# Substitutions in a minibinder against elongation factor Ts

The binder covers a surface of elongation factor Ts from Pseudomonadota that is built mostly from β-strands. It pairs with an exposed strand and lays side chains across the neighbouring sheet, where hydrophobic residues are bordered by polar and charged ones.

Target sequence: MAEITAKMVSDLRVATGLGMMECKKALVEAEGDFAKAEEILRIKSGSKASKMAGRLAAEGIIGSYVEGGVGALVEVNCETDFVAKDPTFIALANAAAKAVAIANPADVEALAAVEVDGQQVEEIRKAAIAKLGENMTIRRFVRYQTEGAISTYLHGAKIA

Starting sequence of the 89-residue minibinder: RRITFEFDPDEDAVVLMLVDDETGNMLFGLKTRDAIVLMKVEPRSDGGVTMTITDEDGSEETEEARAESVEELLEAIERAFRRYLRRRR

Computed backbone of the complex, before any changes:
């Protein structure tokens, strides 16, 4: 019986960005072989990525944030409508919008490094992926700044 | 803040607007079944509007339109969204 240690699981999580249970399962299936476990996870991730590559923003939401005279909108994508409605995913989208508003990043790569409440947006994204088991991307954003006030209007279908 | 409306579920769209009260400049977000589009809309002094969509690679596509009423503005915005979506498909 191969013994799967916490260090082995932690190392695999660092290498793949996936959740503890998924990494542990892959290590068990691979009988402790790290390279085989990575391949198992890569194949599963590659199958999902291939399906997502054929569909642009079929699932996702718009995150928003307004503070003073600054407003931001961000597009965040996921794989299913179930995750699109999940509070953790919604929190990621709104945290990304807050980061855009506060830090005025040049692009999505810079946005990933911005800290919101002491945590990088990229770490928030990785935690959401690990919790919900779907790939998530912060695709793009827009930002506006004025000296006056910004009003927010939302019109739409119920998101449940 | 969220506002929920009753829509036909098969044709649902979500519109999110952040509006500068003094200038009329705004950020528009549109979510449909097939796509999400973010747009900046800026009224012009000549009565038209400038609409800018930023693509995922950071490039910007800008359109200008005449809009002398709220209805014309909404139609111009809708046409810009649809044109952008067609290019992405």
């Amino acid at each position: 019986m191969a013994e799967i240690t916490a260090k082995m699981v932690s190392d695999l999580r660092v290498a793949t960005g996936l959740g503890m249970m998924e990494c542990k399962k892959a290590l068990v299936e691979a009988e402790g072989d790290f390279a085989k476990a990575e391949e198992i996870l890569r194949i599963k991730s590659g199958s999902k990525a291939s399906k997502m590559a054929g569909r642009l923003a079929a699932e996702g939401i718009i995150g928003s944030y307004v503070e003073g005279g600054v407003g931001a909108l961000v597009e965040v994508n996921c794989e299913t409508d179930f995750v699109a409605k999940d509070p953790t995913f919604i929190a990621l989208a709104n945290a990304a919008a807050k980061a855009v508003a506060i830090a005025n990043p040049a692009d999505v790569e810079a946005l990933a490094a911005v800290e919101v409440d002491g945590q990088q947006v990229e770490e928030i994204r990785k935690a959401a992926i690990a919790k919900l088991g779907e790939n998530m991307t912060i695709r793009r954003f827009v930002r506006y700044q004025t000296e006056g006030a910004i009003s927010t209007y939302l019109h739409g279908a119920k998101i449940a | 803040r969220r506002i929920t409306f009753e829509f036909d579920p098969d044709e649902d769209a979500v519109v999110l607007m952040l509006v500068d009260d003094e200038t009329g400049n705004m950020l528009f977000g549109l979510k449909t079944r097939d796509a999400i589009v973010l747009m900046k809309v800026e009224p012009r002094s000549d009565g038209g509007v400038t609409m800018t969509i930023t693509d995922e690679d950071g490039s910007e596509e800008t359109e200008e339109a005449r809009a002398e009423s709220v209805e014309e503005l909404l139609e111009a915005i809708e046409r810009a969204f649809r044109r952008y979506l067609r290019r992405r498909r």

All structures and outcomes here come from computation, not from experiment. Each design alters the binder and is compared with the working design, the best one so far, which is initially the starting sequence.

## 1. Positions 18 and 31

With L to M at position 18 and K to H at position 31, predicted binding goes down sharply. In the binder's first strand, L18 lies against target V66, G71, A72, L73 and T152. Methionine gives up T152 and reaches S64 and I150. Binder H31 keeps the hydrogen bond to the target's G60 backbone but no longer packs there. Either change may loosen the fit, and neither is kept.

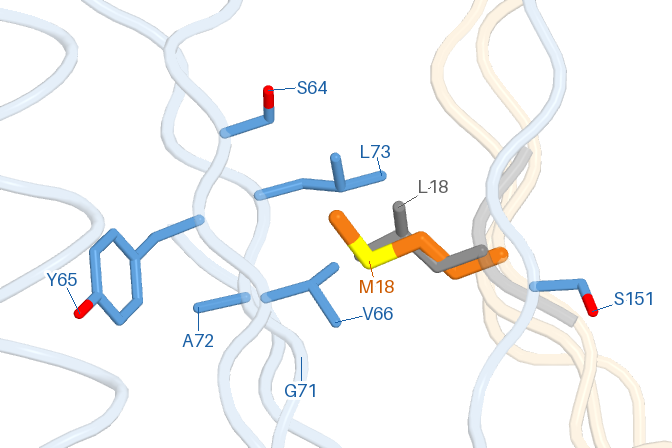
L to M at position 18 near target S64, V66 and L73, with the old side chain gray, the new one orange and target residues blue. The close-ups each come from a single predicted structure, whose polar contacts are dashed; the text counts only contacts that most of the models share.

## 2. Positions 21 and 36

Comparing D to E at position 21 plus I to R at position 36 with the working design, the predicted advantage lies heavily with the working design. Binder E21, in a loop, gains a hydrogen bond to target Y153 but loses backbone pairing with A149. Binder R36 forms a salt bridge with target E75 but leaves I61. The new polar contacts apparently cannot repay the lost pairing and hydrophobic packing.

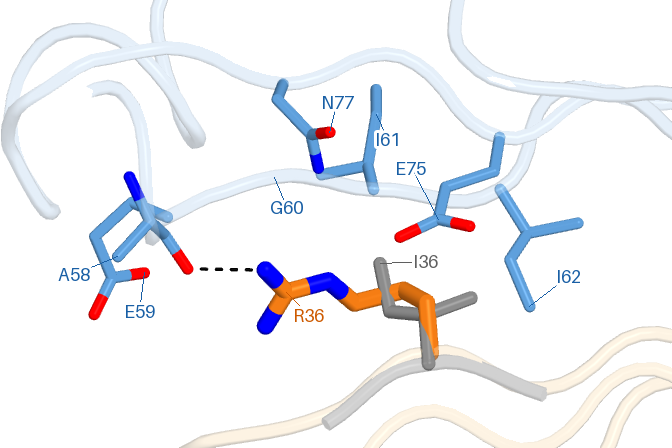
I to R at position 36, with target G60, I61, I62 and E75.

## 3. Positions 7 and 31

Introducing F to Y at position 7 and K to Q at position 31 keeps predicted affinity about level. Binder loop residue F7 rests on target H155, G156 and A157, whereas tyrosine finds no lasting contact, suggesting that this packing is dispensable. Binder Q31 preserves the hydrogen bond to target G60. The working design stands.

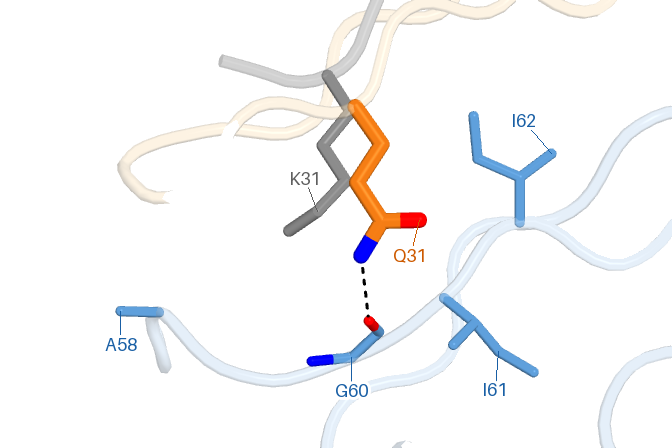
K to Q at position 31, with target G60 and I61.

## 4. Positions 2 and 16

Against the working design, R to L at position 2 with L to M at position 16 is predicted to give a poorer binder. Binder L2 gains packing on target Y153, and M16 adds I62 to the L73 and L154 that leucine touches. Binder F7 loses target A157, but the contacts offer no clear reason for the decline. The pair is dropped.

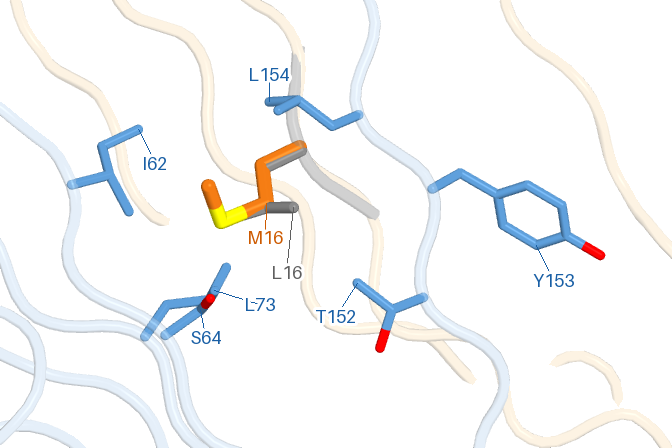
L to M at position 16, with target I62, L73 and L154.

## 5. Positions 5 and 28

F to W at position 5 with F to V at position 28 makes predicted binding stronger. Binder loop residue F5 lies on target H155. Tryptophan instead settles on I61 and I62 and hydrogen bonds to the I62 backbone, plausibly because indole combines a broad hydrophobic face with a donor. Binder residue 28 only grazes target L73 in either form. The contacts point to W5, though it is not tested alone, and both substitutions enter the working design.

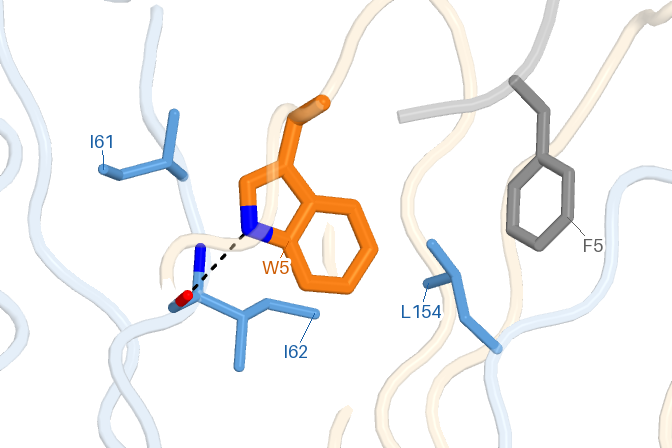
F to W at position 5, with target I61 and I62 and the old binder laid onto the new pose.

## 6. Positions 3 and 16

With I to V at position 3 and L to A at position 16, modelled binding falls steeply. Both shortened side chains lose target L154, although binder A16 still touches L73. The binder shifts, and its A13 stops pairing with the target's A157 backbone. Covering L154 may help seat the strand. Neither substitution is retained.

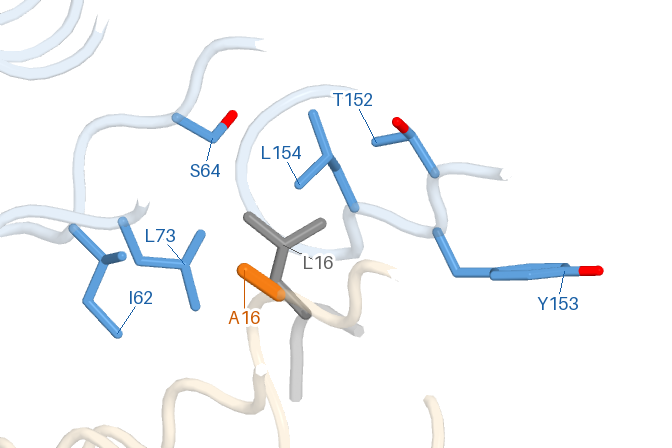
L to A at position 16, with target L73 and L154.

## 7. Positions 14 and 20

Between the working design and a variant with V to T at position 14 and D to L at position 20, predicted binding strongly favors the working design. The more polar binder T14 leaves target L154. Binder L20 still packs on target Y144 and T146 but cannot make aspartate's hydrogen bonds to them. The pose moves and backbone pairing with target H155 and A157 is lost, suggesting that these side chains help hold the strand in place.

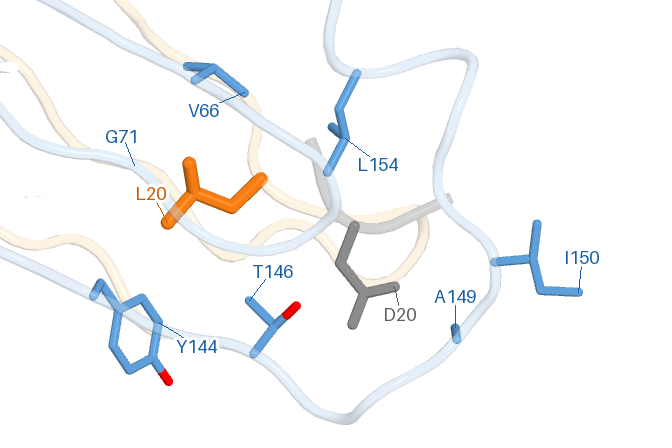
D to L at position 20, with target Y144 and T146.

## 8. Positions 12 and 40

Introducing D to W at position 12 and K to V at position 40 lowers predicted affinity. Binder D12 pairs with the target's A157 backbone, packs on K158 and hydrogen bonds to the I159 backbone. Tryptophan merely rests on A157. Binder residue 40 touches target V142 either way, so the lost hydrogen bonds are the likelier cause. The pair is discarded.

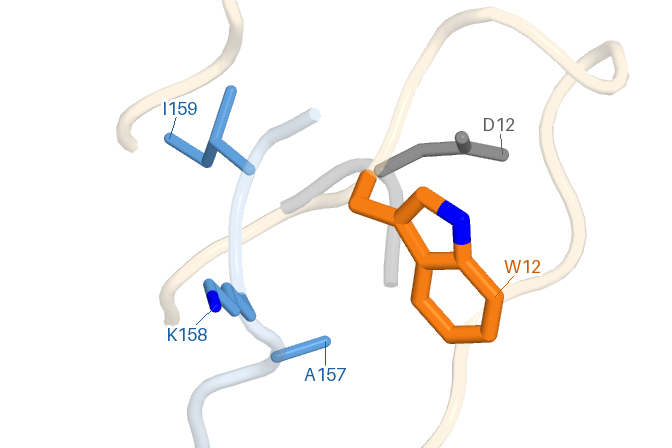
D to W at position 12, with target A157, K158 and I159.

## 9. Positions 17 and 38

Relative to the working design, M to E at position 17 with L to F at position 38 is predicted to yield a better binder. Binder E17 keeps its backbone pairing with target Y153 and trades packing there for a hydrogen bond to H155. In the binder's third strand, F38 retains leucine's contacts with target I62, L73, V74 and R140 to V142, and also reaches E75. The ring may fill this largely hydrophobic patch more completely. Either substitution could contribute, and both are carried forward.

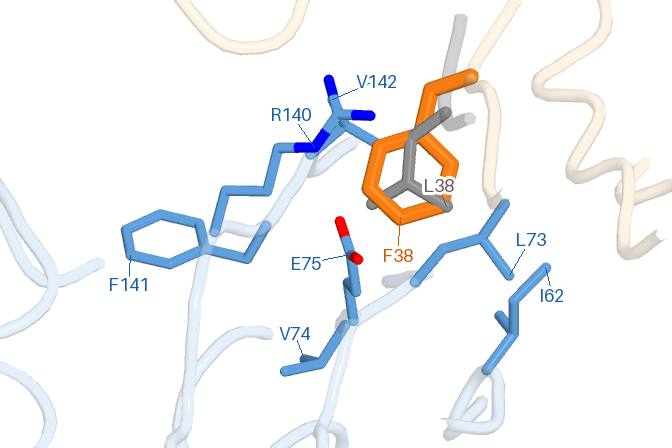
L to F at position 38, with target I62, L73, E75 and V142.

## 10. Positions 18 and 27

L to Y at position 18 with L to I at position 27 makes predicted binding far weaker. No reliable placement of the binder emerges, so the new contacts are unknown. Tyrosine may be too large for the site of binder L18, around target G71 and A72, or isoleucine may sit poorly where binder L27 covers target V142 to Y144. Both leucines stay.

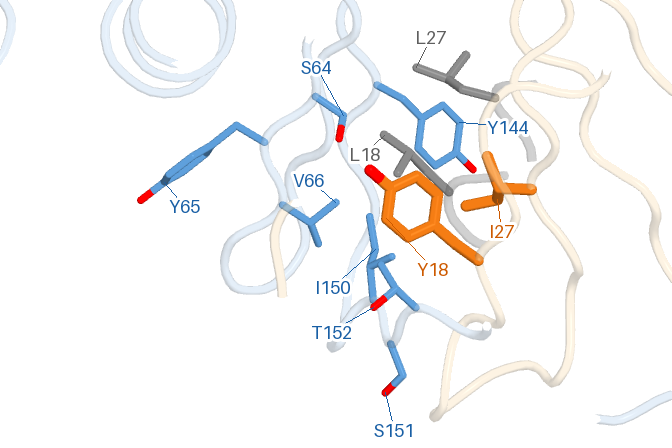
L to Y at position 18 and L to I at position 27, with target V66, Y144 and T152.

## 11. Positions 10 and 16

With D to G at position 10 and L to I at position 16, predicted binding stays about where it is. Binder residue 10 only brushes target K158 before and after. Binder I16 keeps target L73 and L154 and adds I62 and T152, so a branched side chain of leucine's size seems acceptable. The working design is unchanged.

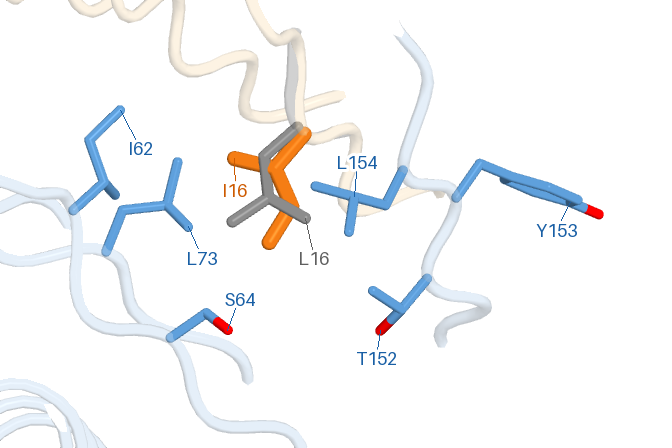
L to I at position 16, with target I62, L73, T152 and L154.

## 12. Positions 28 and 38

Setting V to K at position 28 and F to W at position 38 against the working design, the working design has a wide predicted advantage. The binder's position becomes too uncertain to read contacts. Tryptophan may overfill the patch that suits leucine and phenylalanine, or lysine may bring an unwelcome charge near target L73.

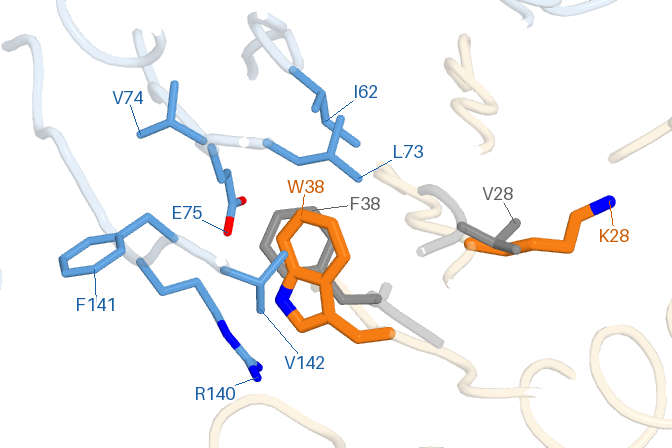
V to K at position 28 and F to W at position 38, with target I62, L73 and V142.

## 13. Positions 5 and 6

Introducing W to F at position 5 and E to R at position 6 greatly lowers predicted affinity. Binder F5 abandons target I61 and I62 and scarcely reaches A157. Binder E6 lies against target K85, whereas arginine, which shares that lysine's charge, has no stable partner. Binder I3 also leaves target L154, suggesting that the whole N-terminal loop loses its hold. The pair is rejected.

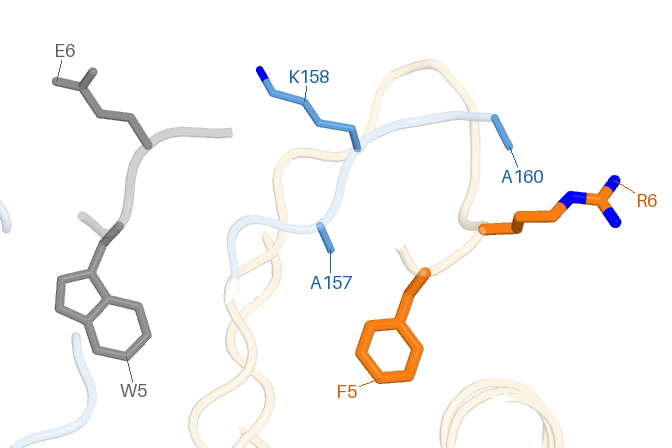
W to F at position 5 and E to R at position 6, with target A157 and K158 and the old binder laid onto the new pose.

## 14. Positions 3 and 20

Against the working design, I to V at position 3 with D to F at position 20 is predicted to leave a much poorer binder. Binder V3 again misses target L154. Binder F20 moves to target S151 and Y153, while D21 takes over the hydrogen bonds to Y144 and T146. The strand appears to slip out of register, and binder W5 and E6 lose their partners. Neither substitution is kept.

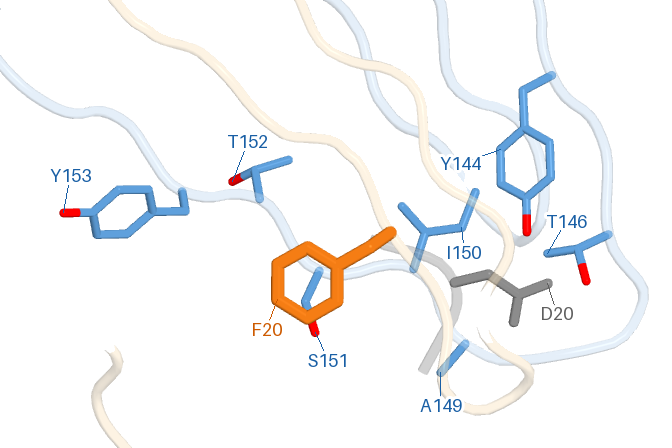
D to F at position 20, with target Y144, T146, S151 and Y153.

## 15. Positions 13 and 27

A to L at position 13 with L to I at position 27 makes modelled binding much weaker. Binder L13 keeps alanine's contacts with target A157 and I159, and I27 exchanges target R143 for L73. These modest local changes do not readily explain the loss, although binder I3, W5 and E6 all shed contacts. The working design remains.

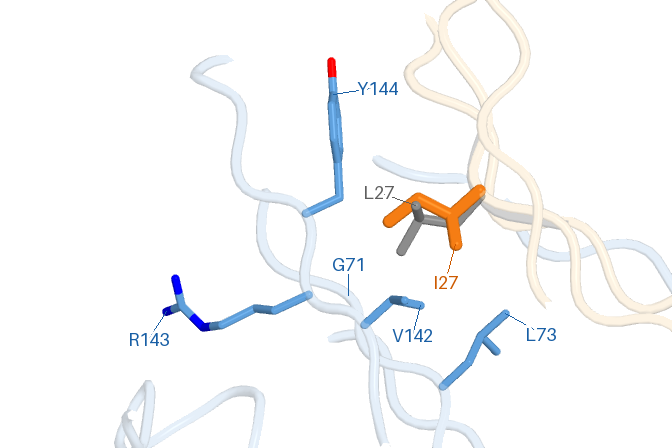
L to I at position 27, with target L73, V142, R143 and Y144.

## 16. Positions 6 and 22

With E to K at both position 6 and position 22, predicted binding drops markedly. Binder K6 leaves target K85 and hardly touches K158, while binder W5 comes off I61 and I62. Binder residue 22 loses only a marginal contact with target G148. As with arginine at position 6, repulsion from K85 may displace the loop. Both glutamates are retained.

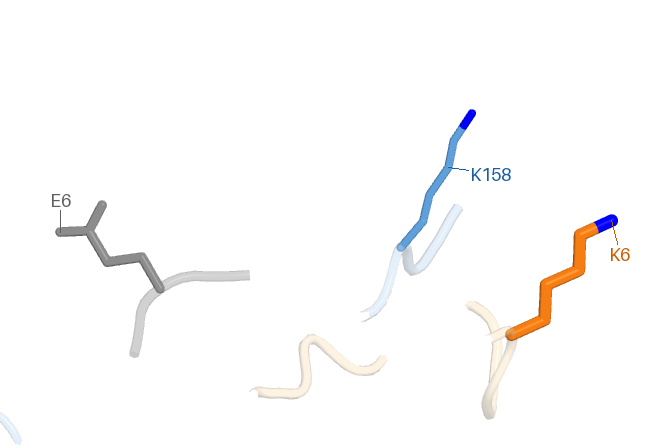
E to K at position 6, with target K158 and the old binder laid onto the new pose.

## 17. Positions 36 and 81

Comparing I to T at position 36 plus F to H at position 81 with the working design, predictions favor the working design by a large margin. The smaller, more polar binder T36 keeps target I62 and E75 but loses G60 and I61, and binder W5 leaves the same patch. In the binder's helix, H81 loses phenylalanine's slight contact with target I159. Thinner hydrophobic cover around target I61 may contribute.

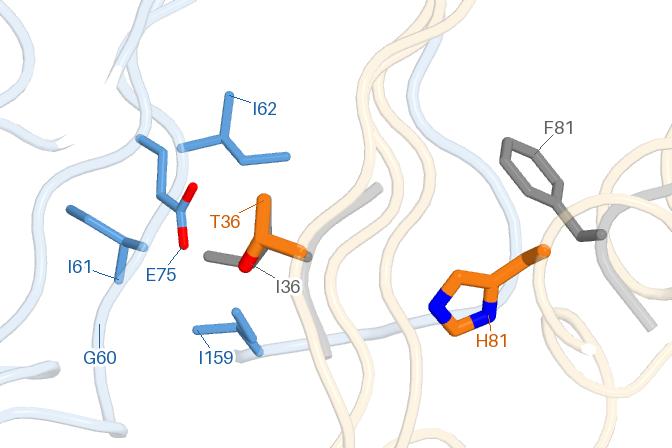
I to T at position 36 and F to H at position 81, with target G60, I61, I62 and I159.

## The resulting binder

Design 9 is the best overall, with a confidently modelled interface and far better predicted binding than the start. It carries F to W at position 5, M to E at position 17, F to V at position 28 and L to F at position 38.

Final sequence: RRITWEFDPDEDAVVLELVDDETGNMLVGLKTRDAIVFMKVEPRSDGGVTMTITDEDGSEETEEARAESVEELLEAIERAFRRYLRRRR

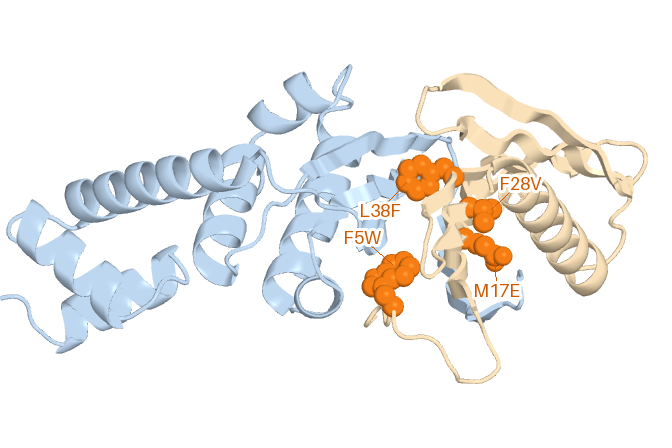
The final complex, with the target pale blue, the binder pale orange and the side chains that differ from the start as orange spheres.

## What the target wants

Because the substitutions come in pairs, preferences at single positions are inferences. The predictions favor a binder whose residues 12 to 21 pair, backbone to backbone, with target A149 to A157. Along this stretch they favor aspartate at binder positions 12, 20 and 21, and glutamate at 17 facing target H155.

Over the target's hydrophobic sheet, they favor binder I3, V14 and leucine or isoleucine at 16 on target L154, L18 beside V66 and L73, L27 on V142 to Y144, and F38 among I62, L73 and V142. Around target I61 and I62, they favor binder W5 and I36, with E6 next to target K85.

The predictions disfavor pairs that shorten the side chains covering target L154, replace binder D12 or D20 with hydrophobic residues, put a positive charge at position 6, make position 36 polar, or substitute either L18 or L27. Tryptophan at 38 is also suspect. Additional contacts alone do not ensure better predicted binding.